# A nanobody against an Apea-like HEPN domain protein

The surface we followed was a largely helical face of an Apea-like HEPN domain-containing protein from Cyanobacteriota, together with neighbouring loops. Charged and greasy side chains lay side by side there, covered by the three CDR loops of a 125-residue nanobody.

Here is the target: MFLVQDSSLSRENRIKQFLTEEPSLSALLSVIHFEWTLRRAIIAIGTSPNVLVRAKLKNCHGLDKYKDVWKDEVFPNVQLRLPEVVQNWDGLGRAFRLRHRLVHGATSCEPGYARERVDWAIDAANDVRAICIDKNINLDARLPVRRNAKS

And here is the starting binder: DVQLVESGGGSVQAGGSLRLSCAASGKIDSLRVMGWFRQAPGKEREGVAAGLVIFGRTYYADSVKGRFTVSLDNAENTVYLQMNSLKPEDTALYYCAAVKRVGFDLFDPDGVDYWGQGTQVTVSS

Computed backbone of the complex, before any changes:
């Protein structure tokens, strides 16, 4: 629930505030923020009823699984794959790998190194928000009403 | 590191039309939204129209919907505002705005990263 009640932009500003004194925390939070943004976008745009979309997301770990769920649920509605939406897909991947290293044993990272990856994760979340706005979806409000299954 | 330069303002009779232009230069690859705000004397700056750079979708304040059209020319890095059926209430200083990080309130001036200098539009009755 940390940062969940903030607007997307306020949350990103708070994440960036950690870069100088707590670069590892900033890096961890930036990837969590991206995942939260992405999961909510998939639920909101997805073609299946929300309960089924949430079930697919329950076992998502890492960008490969997110690409698969996006292709199944979101691609039919936006005609763009997730790596086409995220303008710097490689940078996002590097942000995910830094989060992984920090969780599994790295004690800290250099602030400039962290800044690049934080910026890439924030940029990726921004790209996902742009798709949501294109579909008249506001992720800072409550999720939209339940969708019926398409015929 | 982004500059926005407006042009096209002027004076016109009620019912007339004007076309505003805003050219963007510098590190423009990071921009996601371009649009227009306006500020009448003694009033707060308010959003008028906005366009998503990548997807082309446009948004309008209720007061201008149907009369104003925003468009983006990505090849020229320019946003336009076609203003038709102008009213005296449209008299204001019009600002070009550009946004790097997209919030869900496109007309929140606090979400704007870059502003132009403004161009005056005056509509006489």

Every structure and every change in binding you will meet was computed, and none was measured. Numbering runs sequentially along each chain, without antibody conventions. In each round, a script made mutations in the best binder so far, the incumbent.

## Round 1

Versus the starting design, F to Y at position 55, R to L at 101 and F to M at 104 were predicted to bind far worse. Both phenylalanines had lain against partly greasy target surface, while R101 had paired with the target's E12. The variant could not be placed reliably, leaving the culprit unknown.

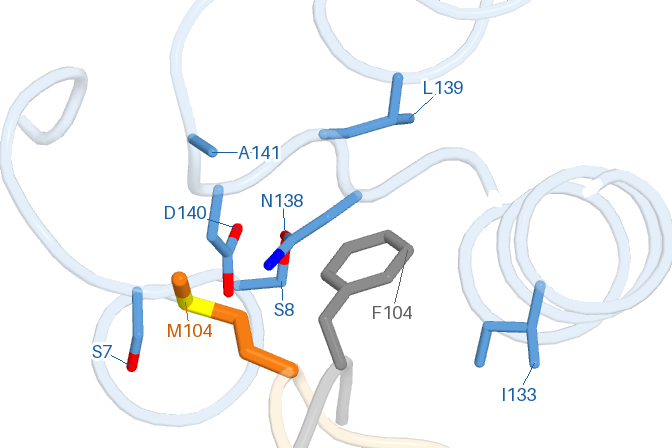
F to M at 104, overlaid on the earlier pose near I133 and N138, with the old side chain gray, the new one orange and target residues blue. Only one of the repeated predictions is pictured each time, with dashes for its possible hydrogen bonds; the text goes by what most predictions agree on, which may be fewer bonds.

## Round 2

If I had to sum up R to L at position 32, R to T at 101 and F to H at 104, I'd say far worse, as predicted. No dependable pose emerged. The arginines had formed salt bridges with the target's D127 and E12, which neutral replacements cannot do.

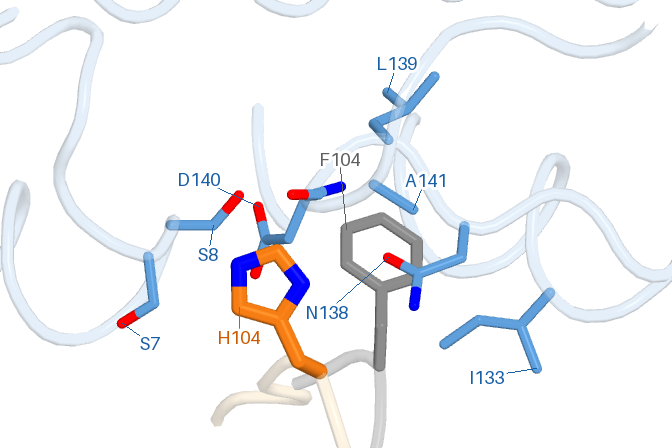
F to H at 104, overlaid on the earlier pose near the target's I133 and N138.

## Round 3

The predicted binding verdict on R to S at position 101, G to A at 103 and L to I at 106: greatly improved. Serine gave up the salt bridge to the target's E12, but also removed a positive charge near its K16. A103 settled against the target's L9, while I106 lost touch with I133.

Elsewhere, the binder's R32 traded its hydrogen bond to Q87 for one to the D123 backbone. Less repulsion and a snugger CDR3 may both have helped. This became the incumbent.

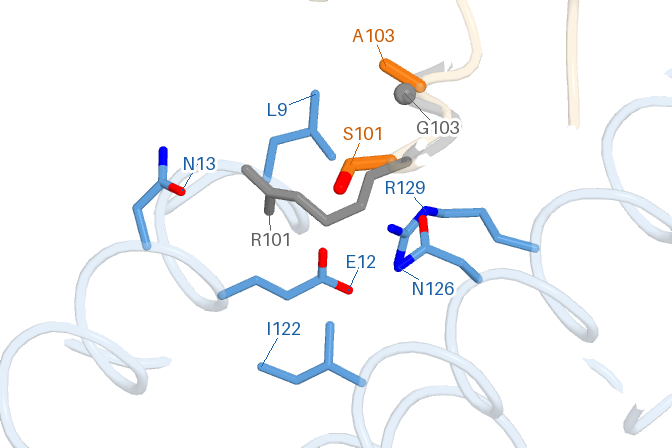
R to S at 101 and G to A at 103, beside the target's L9, E12 and N126.

## Round 4

Against the new incumbent, K to N at position 100 and V to M at 102 were predicted to bind far worse. K100 had only grazed the target, but V102 had nestled against its R129, A130 and I133. The pose became uncertain; perhaps methionine was too long for that spot.

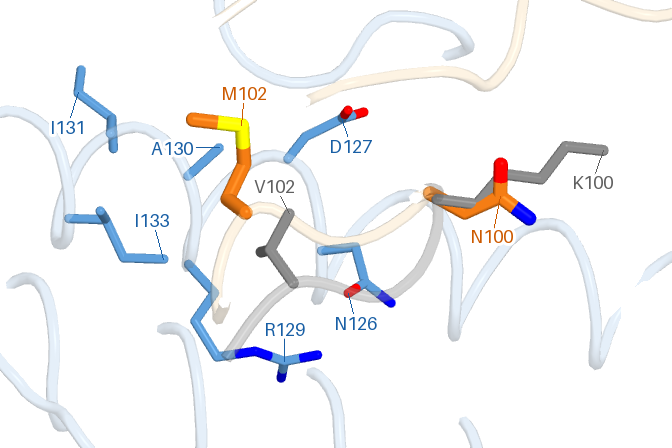
V to M at 102 and K to N at 100, overlaid on the earlier pose near the target's N126 and A130.

## Round 5

My summary of the prediction for D to T at position 29 and R to Y at 57: much worse. D29 had hardly made contact, whereas R57, in CDR2, had leaned on the target's D134 and hydrogen-bonded to its backbone. Losing that may have mattered, though no trustworthy pose showed it.

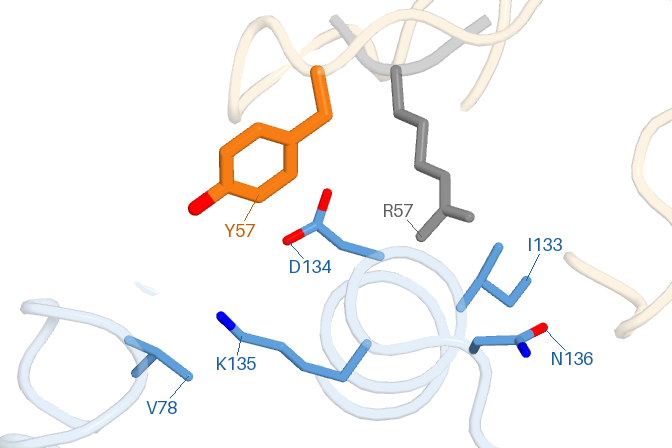
R to Y at 57, beside the target's D134 and K135.

## Round 6

The computed verdict on R to L at position 57 and A to G at 103: binding sharply worsened. Leucine's side chain cannot donate arginine's hydrogen bond to the target's D134, and glycine lacks the methyl group that had touched its L9. With the pose unresolved, either could have been responsible.

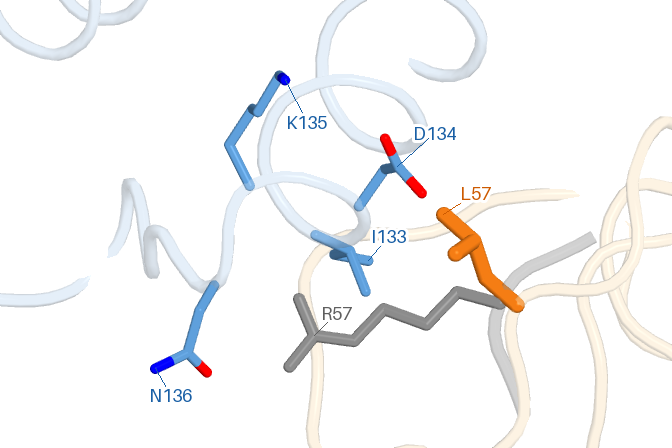
R to L at 57, overlaid on the earlier pose near the target's D134.

## Round 7

Versus the incumbent, D to Y at position 29, R to N at 32 and S to L at 101 were expected to bind far worse. Y29 reached the target's N88, and L101 spread across its L9 and N126. But N32 turned to Q87 without arginine's salt bridge to D127, and the binder's V102 lost its backbone hydrogen bonds to N126 and R129. Extra packing apparently could not replace those polar anchors.

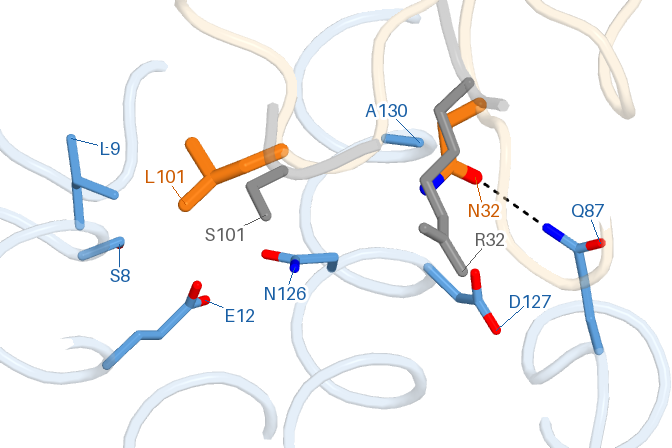
R to N at 32 and S to L at 101, beside the target's L9, Q87 and D127.

## Round 8

In brief, R to N at position 32 with F to L at 104 was predicted to be much worse. The target's D127 again lost its charged partner, and the ring that had covered its N136, I137 and N138 gave way to a smaller side chain. No pose was secure.

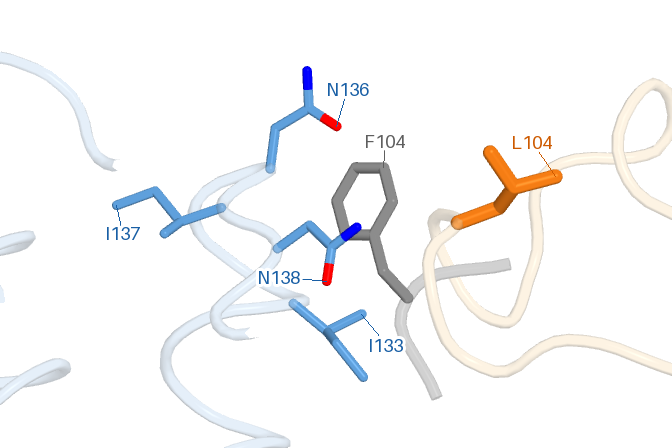
F to L at 104, beside the target's N136, I137 and N138.

## Round 9

The modelled verdict on L to H at position 52, R to I at 57 and S to Y at 101: binding greatly worsened. L52 and R57 had both rested on the target's D134, with L52 also against I133. Swapping their polar and greasy characters may have spoiled that fit, but the placement was unreliable.

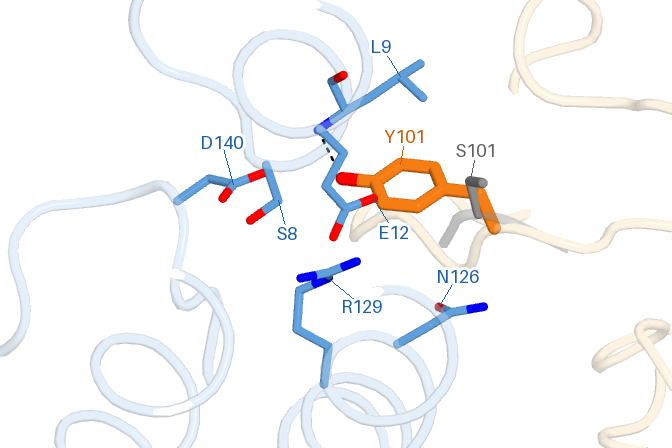
S to Y at 101, beside the target's L9, E12 and N126.

## Round 10

Next to the incumbent, I to K at position 54, F to M at 55 and V to G at 102 were predicted to bind far worse. I54 had touched the target's Q87, while F55 and V102 had both pressed on its A130. Removing a ring and a branched side chain plausibly hollowed out the interface, though no firm pose confirmed this.

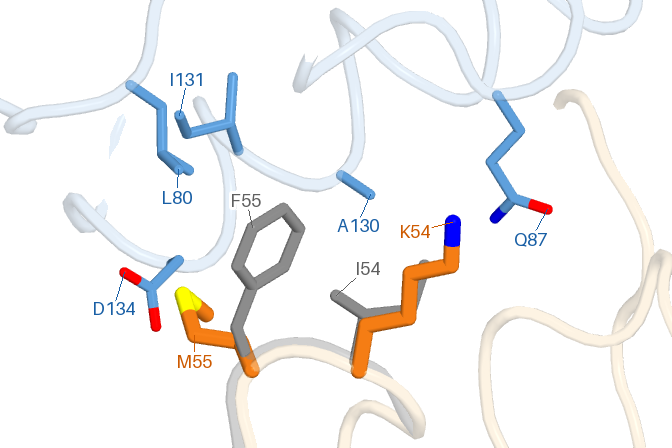
F to M at 55 and I to K at 54, overlaid on the earlier pose near the target's Q87 and A130.

## Round 11

If I had to sum up the prediction for K to R at position 100, S to R at 101 and F to H at 104, it'd be far worse. R101 regained its salt bridge to the target's E12, yet R100 brought a like charge near K16. H104 kept only N138 from the old ring's patch, and the binder's R32 let go of D123. The recovered bridge was seemingly outweighed.

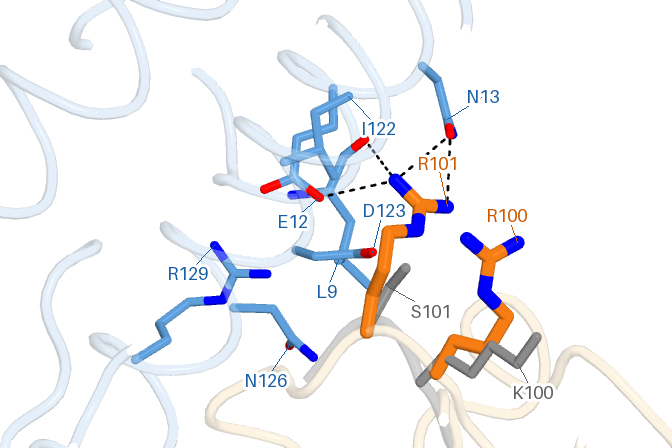
S to R at 101 and K to R at 100, beside the target's E12 and N126.

## Round 12

The predicted binding verdict on I to K at position 54, S to L at 101 and A to T at 103: improved. K54 exchanged packing on the target's Q87 for hydrogen bonds to the E84 and V85 backbone. L101 packed on L9, which serine had only brushed, and T103 kept alanine's contact there. The binder's R32 gained a salt bridge to D123, and its D29 a backbone hydrogen bond to Q87.

This became the incumbent. Notice that K54 and L101 had both appeared in losing variants, so their companions there probably mattered.

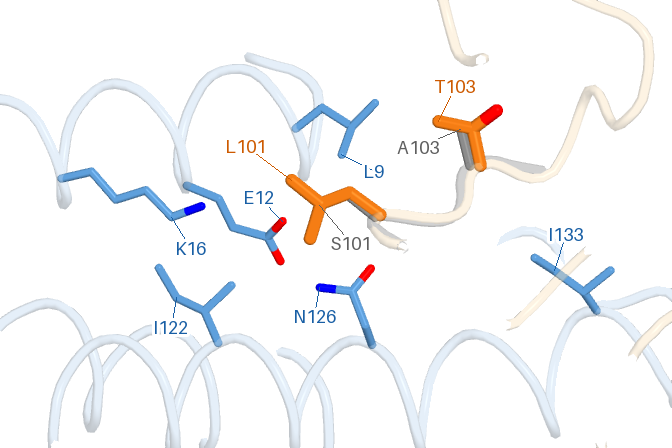
S to L at 101 and A to T at 103, beside the target's L9 and N126.

## Round 13

Versus that incumbent, D to Q at position 29, R to Y at 32 and V to Y at 102 were computed to bind far worse. Tyrosine could not reproduce R32's salt bridges to the target's D123 and D127, and may have overfilled valine's niche. The pose remained in doubt.

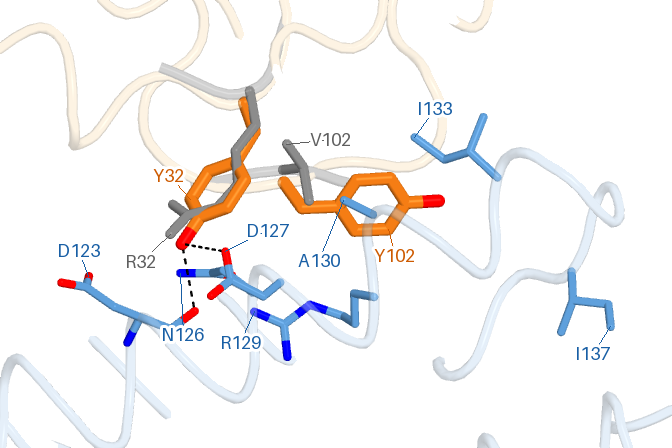
V to Y at 102 and R to Y at 32, beside the target's D123, D127 and A130.

## Round 14

Summed up, F to N at position 55 with F to T at 104 was much worse in prediction. The rings had covered the target's I131 and I137, and small polar side chains would presumably bury less of that greasy surface. No convincing pose was found.

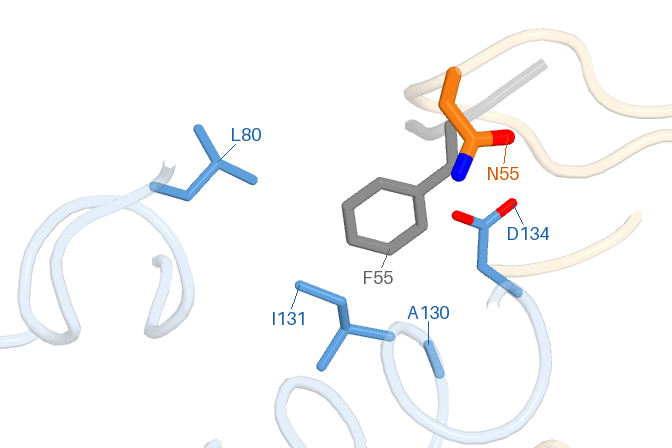
F to N at 55, overlaid on the earlier pose near the target's A130 and I131.

## Round 15

The expected verdict on R to N at position 32, V to G at 33 and F to L at 104: binding steeply worsened, with no settled pose. V33 had made no lasting target contact. The other mutations repeated round 8, again removing the charge facing the target's aspartates and the ring over its I137.

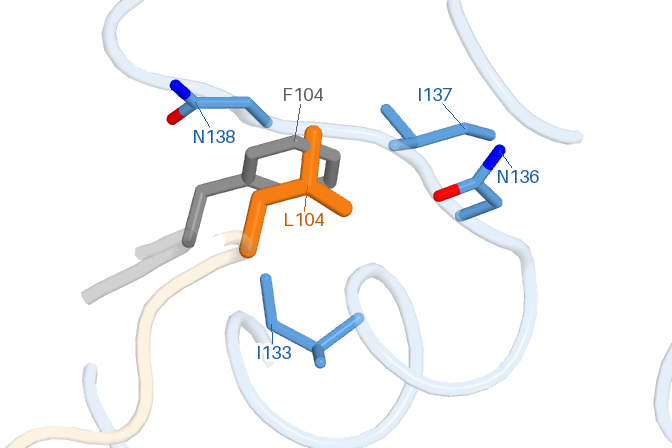
F to L at 104, beside the target's I133 and I137.

## Round 16

Compared with the incumbent, S to M at position 30, R to T at 32 and V to T at 102 were predicted to bind far worse. S30 had merely skimmed the target. Threonine could not supply R32's charge, and at 102 it would put a hydroxyl where valine had met the target's A130 and I133. Without a credible pose, these stayed suspicions.

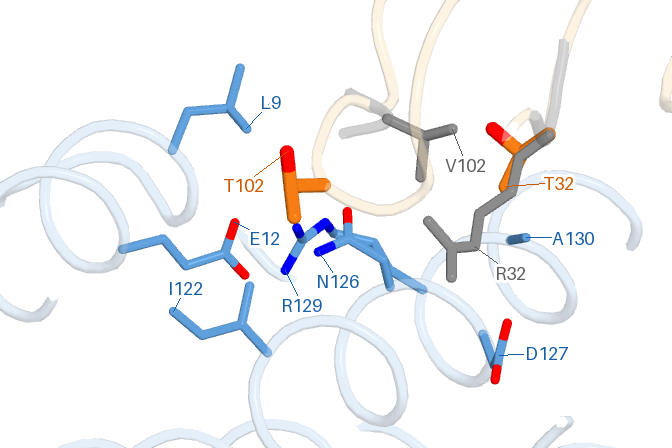
V to T at 102 and R to T at 32, overlaid on the earlier pose near the target's D127 and A130.

## Round 17

In a word, the prediction for D to Y at position 29 and L to I at 31 was better. Y29 kept aspartate's backbone hydrogen bond to the target's Q87, and position 31 made no sustained contact either way. The contacts did not explain the gain, but both mutations were kept.

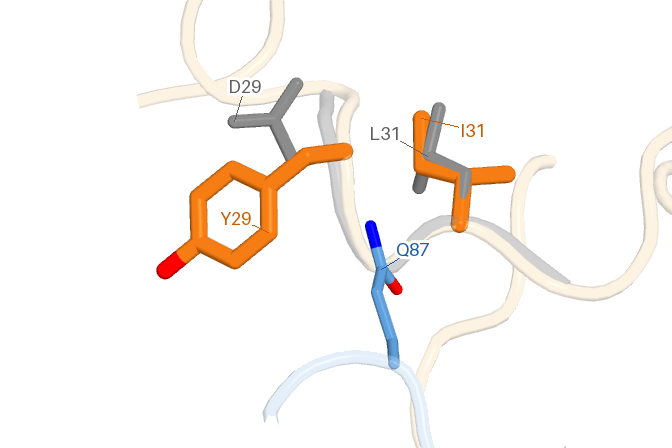
D to Y at 29 and L to I at 31, with the target's Q87.

## What this target wanted

The round 17 design was the overall best, with a confidently modelled interface and predicted binding far better than the start. It carried Y29, I31, K54, L101, T103 and I106.

Its sequence was: DVQLVESGGGSVQAGGSLRLSCAASGKIYSIRVMGWFRQAPGKEREGVAAGLVKFGRTYYADSVKGRFTVSLDNAENTVYLQMNSLKPEDTALYYCAAVKLVTFDIFDPDGVDYWGQGTQVTVSS

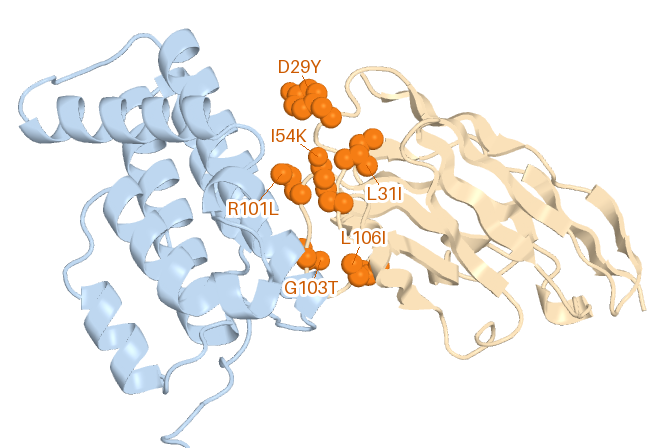
The final complex, with the target pale blue, the binder pale orange and side chains that differ from the start as orange spheres.

Mutations always came in groups, so these lessons are inferences. The predictions favored arginine at binder position 32, facing the target's D123 and D127, and compact, greasy valine at 102, against A130 and I133 with its backbone bonded to N126 and R129. They favored phenylalanine at 55, over A130 and I131, and at 104, over the loop around I137. The binder's L52, R57 and Y59 held the target's I133 and D134 through packing and hydrogen bonds to the backbone.

Near the target's L9, the predictions favored uncharged side chains, finally leucine at 101 and threonine at 103. They argued against bringing positive charge close to the target's K16, even alongside a salt bridge to E12. Above all, they favored leaving the binder's R32, F55, R57, V102 and F104 alone, since every variant that replaced one was predicted to bind far worse.